# A minibinder against a Pseudomonadota endonuclease

## The starting design

The starting design was a 74-residue minibinder that laid its strands and loops against an endonuclease from Pseudomonadota, whose sequence here may cover just one domain. All structures and binding effects described were computed, and none was measured.

Target sequence: MIRKFIAPLAATTALTATAAFAQSSEVVRHGLPDSDFPILQAVEVPADATLVYLSGTVPEVADETAEKGSPEYFGDTATQTASVLASIEKKLAGIDLDMGDVIKMQAYLVAPEGSDGMDFEGFMKGYTQYFGTEEQPELPTRSVFEVAGLANPSWLVEIEVVAVRSGS

Starting binder sequence: MTKYMIGGPEFISVEGPNFVFDVSKRTNRWTLLNENGQQYATEPVDPDDPESVERASDAADAVIEEVVAEARRR

Here is the predicted structure of the unmutated complex.
């Protein structure tokens, strides 16, 4: 007396495919609507992403043979920016991330001696070596600040970043 | 006093704020920004028409002059 089990409708468990609409947990980067200036206006991070906060990174010595305290020792703003970003790249690589995973940057710049303000062009010369290139096209959200000084009076640049770890 | 470029951002430093002048082939707009991407002005431009770009450059210069003058008046 088993013929009353026209329960082969249970074979409609093929409805398991109904989970095909998963909420995609992607980082969404919003560029500037009107400009090609290489920063994001905003970034959306899904709640299940892992955020990785780096402490501020400072320049390495550019010329060990130069007199300490001279402009050549750490270099100009462009040299210091490239040094800082190279060090950030190394820190990220040490935790299996790269510069393309950076979603937020805060850059602290000091006016060089004899200048009336921060060297923004020098900063951008360093910055554009690491962001918005053919090899690394991703951009962060970013703020740049002129500050009165950093922990070493010869440092012109300190940068802190936040990165996102996608489900690797 | 200020320098402008077709096809990419140009960095302009005048006493006080830094300016970025950008002509975008993606949007067909020129834009004048500060160092943090905040807009002073944006208008349509034909990036392939040198006269259109020259007018955009002149308009950006006028905005820069106004911003600098405002900062000096305080």
């Amino acid at each position: 007396m088993i013929r009353k089990f026209i329960a082969p409708l249970a074979a409609t468990t093929a409805l398991t495919a109904t989970a095909a609409f998963a909420q995609s947990s992607e980082v969404v980067r919003h560029g500037l609507p009107d400009s090609d200036f290489p920063i994001l206006q905003a970034v959306e991070v899904p709640a299940d992403a892992t955020l990785v906060y780096l402490s501020g990174t400072v320049p390495e010595v550019a010329d060990e043979t130069a007199e300490k305290g001279s402009p050549e020792y750490f270099g100009d703003t462009a040299t210091q920016t490239a040094s800082v970003l190279a060090s950030i790249e190394k820190k990220l690589a040490g935790i299996d991330l790269d510069m393309g995973d950076v979603i937020k940057m805060q850059a602290y710049l000091v006016a060089p001696e004899g200048s009336d303000g921060m060297d923004f062009e020098g900063f951008m010369k360093g910055y554009t070596q690491y962001f918005g290139t053919e090899e690394q096209p991703e951009l962060p959200t970013r703020s740049v600040f002129e500050v009165a000084g950093l922990a070493n009076p010869s440092w012109l640049v300190e940068i802190e970043v936040v990165a996102v770890r996608s489900g690797s | 006093m200020t320098k402008y470029m077709i096809g990419g951002p140009e960095f302009i430093s005048v006493e006080g704020p830094n300016f970025v002048f950008d002509v975008s082939k993606r949007t067909n707009r020129w834009t004048l920004l500060n160092e943090n991407g905040q807009q002073y002005a944006t208008e349509p431009v034909d990036p392939d028409d040198p006269e259109s770009v020259e007018r955009a450059s002149d308009a950006a210069d006028a905005v820069i002059e106004e911003v600098v003058a405002e900062a000096r008046r305080r």

Binder residues Asp22, Ser24, Arg26, Thr27, Arg29 and Thr31 formed a polar network with the target loop from Leu32 to Asp36. Beside it, binder Val20 and Leu33 rested against target Phe37, while binder Phe11, Asn18, Val20 and Glu35 gathered around target Phe120. Binder Glu35 and Asn36 also hydrogen-bonded to a target strand at Arg142 and Val144.

Each step was compared with the parent sequence, meaning the best design up to that point.

## The rim of the interface

Under lysine in place of Ser13 and serine in place of Thr42, predicted binding was better. Ser13 had made no lasting contact, whereas Lys13 formed a salt bridge with target Asp116. Ser42 hydrogen-bonded to target Asp34, which threonine had only grazed, and binder Thr31 gained contacts with target Asp34 and Ser35. Either substitution could have supplied the benefit, and both were carried forward.

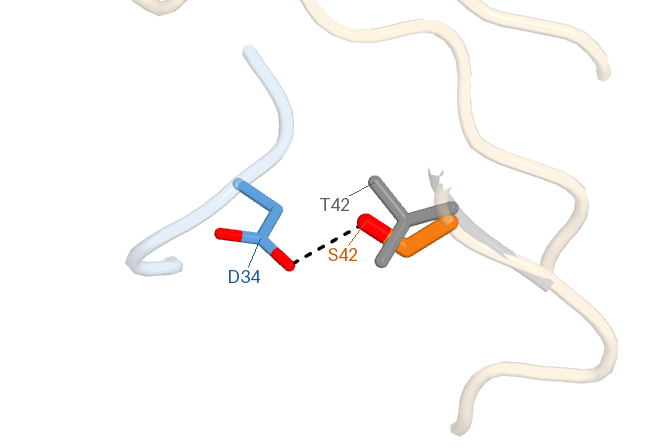
Serine in place of Thr42 beside target Asp34, with the old side chain gray, the new one orange and the target blue. Throughout, dashed lines are the polar contacts of just the one model drawn; the text goes by what most predictions agree on, which may be fewer bonds.

What leucine in place of Gln39 produced was essentially unaltered predicted binding. Both side chains at this loop position merely brushed target Asp34, a charged residue that offers leucine little. Gln39 stayed.

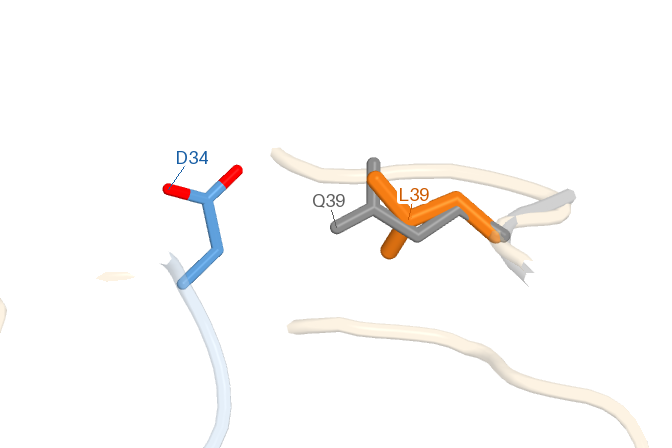
Leucine in place of Gln39, near target Asp34.

The computed effect of phenylalanine in place of Pro17 was improved target engagement, and the substitution was kept. Neither residue, in the binder's third strand, touched the target steadily. Elsewhere, binder Lys13 gained hydrogen bonds to the backbone of target Gly117 and Met118, while binder Asp22 and Thr31 lost some contacts. Proline lacks a backbone NH and often fits strands poorly, so the benefit may have been structural, but the contacts did not settle this.

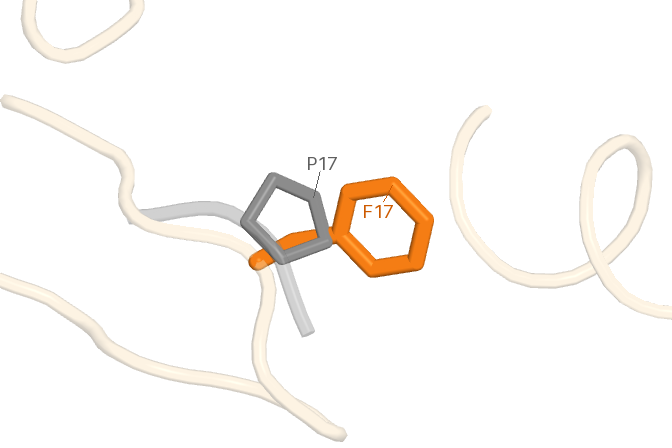
Phenylalanine in place of Pro17, with no target residue close enough to draw.

## The acidic loop and the Phe120 helix

Predicted binding deteriorated sharply with leucine in place of Asp22 and arginine in place of Ser24. Asp22 had hydrogen-bonded to target Ser35 and the Asp36 backbone, whereas leucine hardly reached Ser35 and Phe37. Arg24 exchanged serine's hydrogen bond to target Asp36 for packing and a salt bridge, but binder Arg26 and Thr27 lost their hydrogen bonds to the target backbone. The new charge pair apparently could not make up for a disrupted network. Both substitutions were dropped.

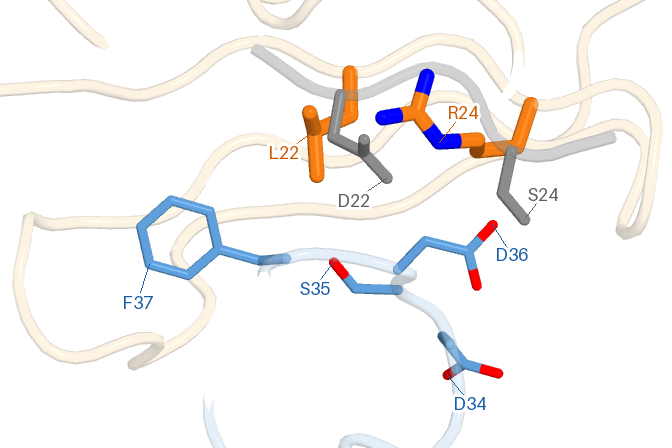
Leucine in place of Asp22 and arginine in place of Ser24, with target Asp34, Ser35, Asp36 and Phe37.

Under tyrosine in place of Phe11, modelled binding was about the same. Either ring, projecting from the second strand, lay against Phe120, Glu121 and Met124 of the target helix. The added hydroxyl found no hydrogen-bond partner on the target, and Phe11 was retained.

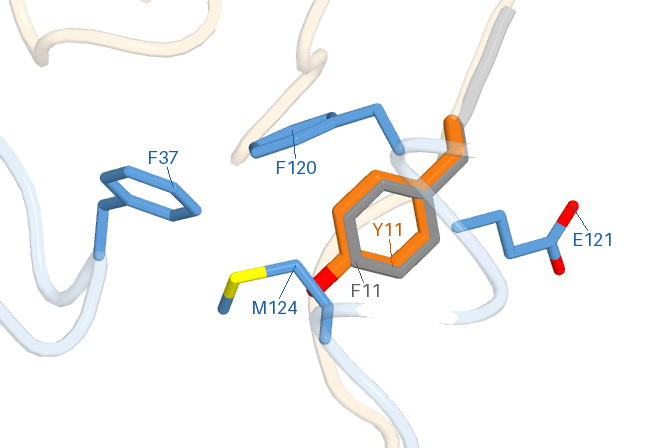
Tyrosine in place of Phe11, among target Phe37, Phe120, Glu121 and Met124.

Serine in place of Thr31 produced little change in expected binding. Threonine, in the fourth strand, had leaned on target Ser35, while the smaller serine only skimmed Asp34 and Ser35. That packing seemed to contribute little, and the parent sequence stood.

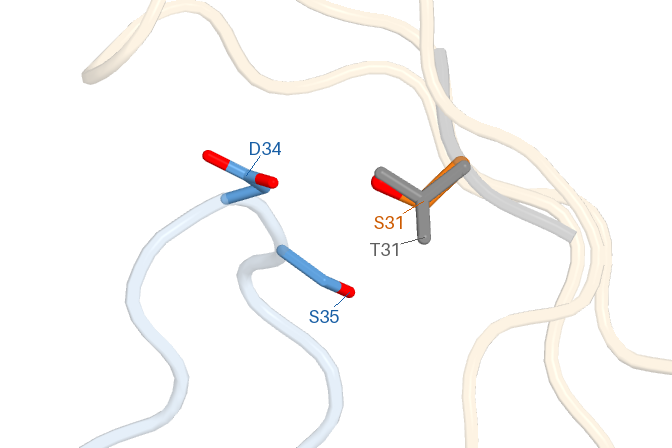
Serine in place of Thr31, beside target Asp34 and Ser35.

## Behind the interface

The predicted effect of alanine in place of Val68 was engagement comparable to the parent sequence. This position in the binder's helix had no steady target contact with either residue. Binder Val20 lost its contact with target Phe120 at no evident cost, and Val68 stayed.

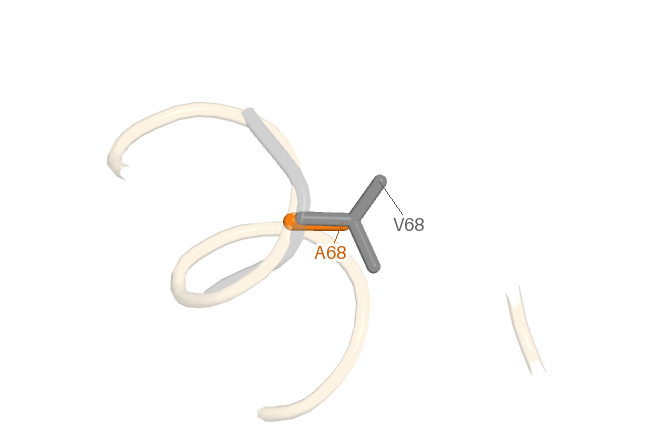
Alanine in place of Val68, with no target residue near enough to show.

## Target Asp34 and the Arg142 strand

Computed binding remained comparable with lysine in place of Arg29. From the fourth strand, lysine reproduced both the packing and the salt bridge with target Asp34, suggesting that either long, positive side chain could serve. Arg29 was retained.

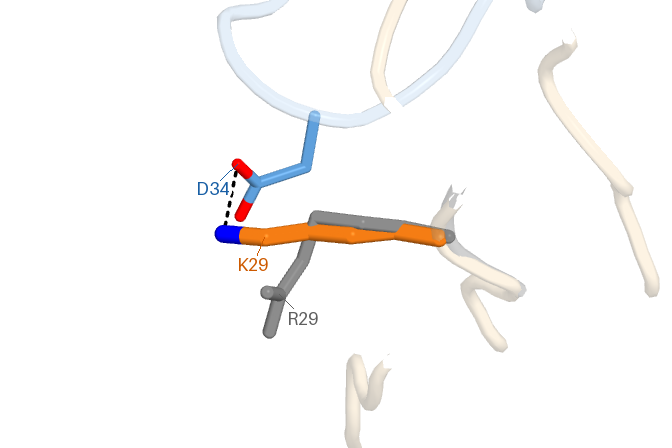
Lysine in place of Arg29, next to target Asp34.

Under arginine in place of Glu35, predicted binding was largely unaffected. This loop residue still lay against target Met118 and Phe120 and kept its backbone hydrogen bond to Arg142. Arginine added packing and a hydrogen bond at target Val144, and binder Asn36 settled against target Ser143, while binder Val20 left target Phe120. These exchanges brought no clear net benefit, and the substitution was not adopted.

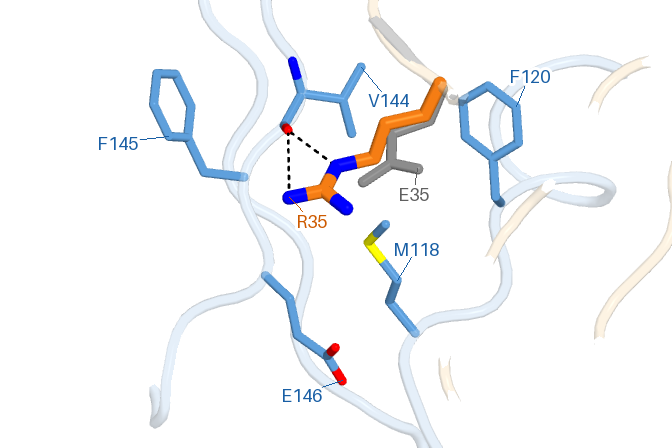
Arginine in place of Glu35, with target Met118, Phe120, Val144, Phe145 and Glu146.

What alanine in place of Glu35 produced was much the same modelled binding. Alanine gave up target Met118 but preserved the Phe120 contact and the backbone bond to Arg142, and binder Val20 again parted from target Phe120. With acidic, basic and small residues faring alike, the backbone probably mattered more here than the side chain. Glu35 stayed.

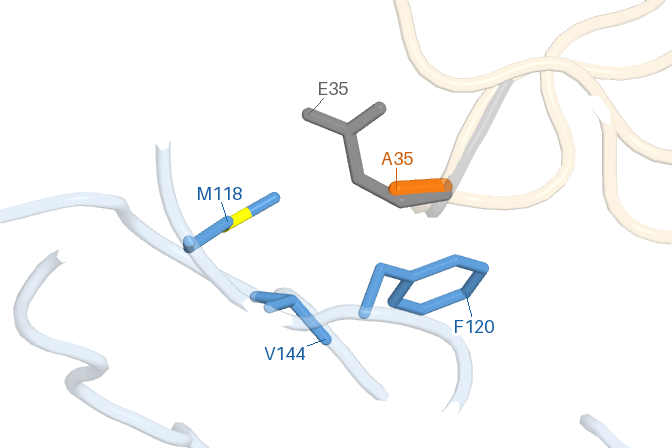
Alanine in place of Glu35, with target Met118, Phe120 and Val144.

## Around target Asp36 and Phe37

The computed effect of arginine in place of Asp22 was reduced engagement. Arginine removed the closeness of two negative charges, binder Asp22 and target Asp36, and lay along target Asp36 and Phe37, while binder Thr31 regained contacts. However, the hydrogen bonds to target Ser35 and the Asp36 backbone disappeared. They were probably worth more than relief from repulsion, and Asp22 was retained.

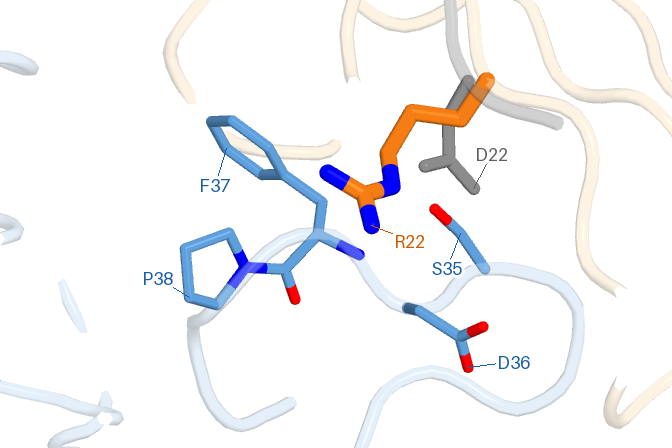
Arginine in place of Asp22, beside target Ser35, Asp36, Phe37 and Pro38.

Predicted binding improved with methionine in place of Pro9. Proline, in the second strand, had made no stable contact, whereas methionine reached target Asp36, Phe37 and Pro38. Binder Tyr4 and Ile6 also engaged target Glu121 and Met124 respectively, although binder Phe11 lost Glu121 and binder Lys13 lost its bonds to the target backbone. The flexible, nonpolar side chain plausibly covered unused surface, and removing proline may have helped the neighboring strand settle. Met9 joined the parent sequence.

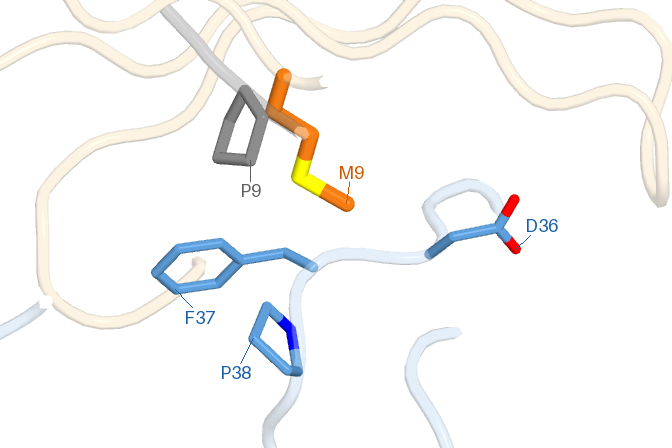
Methionine in place of Pro9, with target Asp36, Phe37 and Pro38.

Under phenylalanine in place of Leu33, modelled binding was worse. The ring kept leucine's contact with target Phe37 and added Ser35, and binder Asn36 gained target Ser143. However, binder Met9 lost target Pro38, binder Ile6 lost target Thr128, and binder Asp22 lost its bond to the target Asp36 backbone. Extra bulk on the fourth strand may have shifted the surrounding fit. Leu33 stayed.

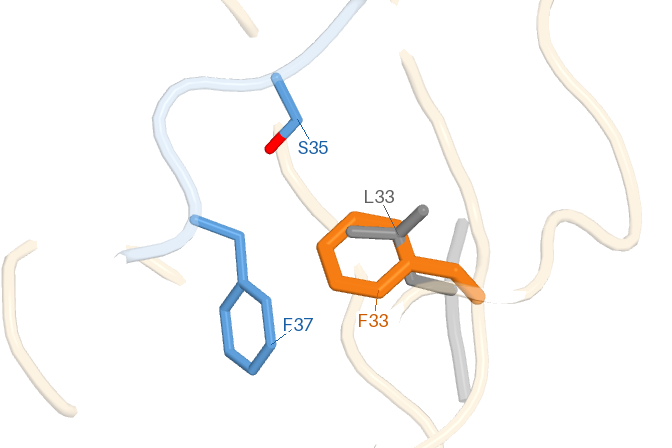
Phenylalanine in place of Leu33, near target Ser35 and Phe37.

Leucine in place of Asp22, this time alone, produced weaker predicted binding. Leucine rested on target Asp36 and Phe37 but could not make aspartate's hydrogen bonds, and the binder's first two strands both gained and lost contacts. This again pointed to the value of those bonds. The decline was smaller than when Arg24 accompanied it, though the parent sequences differed too. The substitution was discarded.

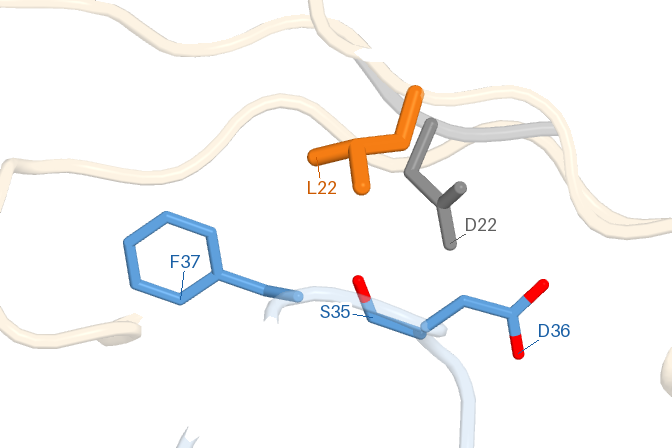
Leucine in place of Asp22, beside target Ser35, Asp36 and Phe37.

## The target helix at Met124 and Thr128

The expected effect of aspartate in place of Ile6 was reduced engagement. Isoleucine, in the first strand, had nestled against target Met124 and Thr128, while aspartate scarcely touched Thr128. Among other shifts, binder Tyr4 reached target Lys125 but lost its bond to the Glu121 backbone, and binder Phe11 left target Phe37. A short, charged side chain probably suited this largely nonpolar patch poorly, and Ile6 was retained.

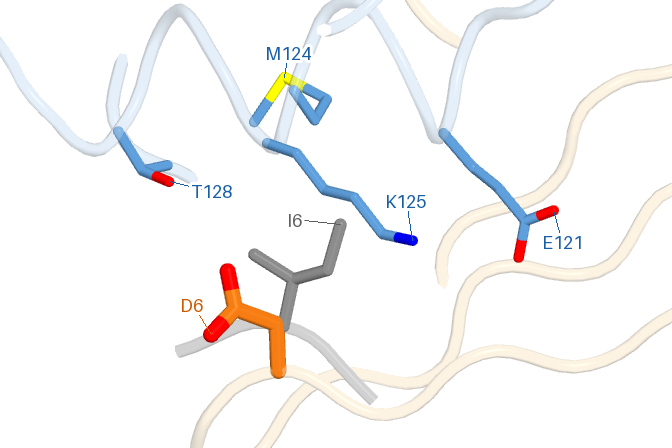
Aspartate in place of Ile6, with target Glu121, Met124, Lys125 and Thr128.

## The whole interface

The best design carried Met9, Lys13, Phe17 and Ser42. Its predicted binding was far better than that of the start, and its interface was modelled with confidence.

Final binder sequence: MTKYMIGGMEFIKVEGFNFVFDVSKRTNRWTLLNENGQQYASEPVDPDDPESVERASDAADAVIEEVVAEARRR

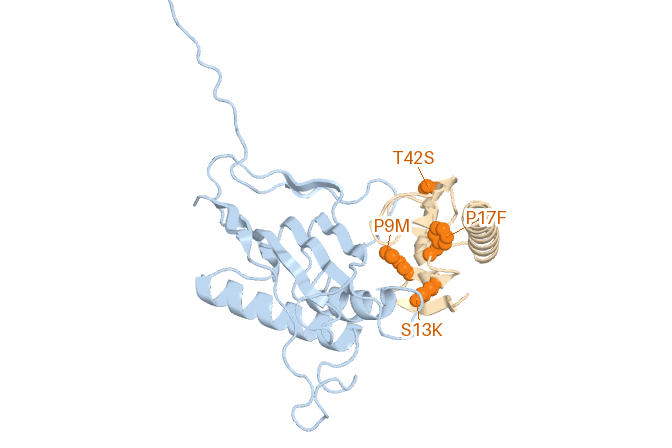
The final complex, with the target pale blue, the binder pale orange and side chains that differ from the start as orange spheres.

The predictions favored a polar grip on the target's acidic loop, with aspartate at binder position 22 and a positive side chain at 29, accompanied in the model by Ser24, Arg26 and Thr27. Against target Phe37 and the helix, they favored nonpolar binder residues: isoleucine at 6, methionine at 9, an aromatic ring at 11 and leucine at 33. Phenylalanine was preferred to proline at 17. Lys13, facing target Asp116, was tested only together with Ser42, whose hydrogen bond was absent from the final model. Positions 31, 35, 39 and 68 tolerated the alternatives tried. The predictions argued against a negative charge at 6, a bulky ring at 33, and trading the hydrogen bonds of Asp22 for nonpolar contact or a seemingly better charge match.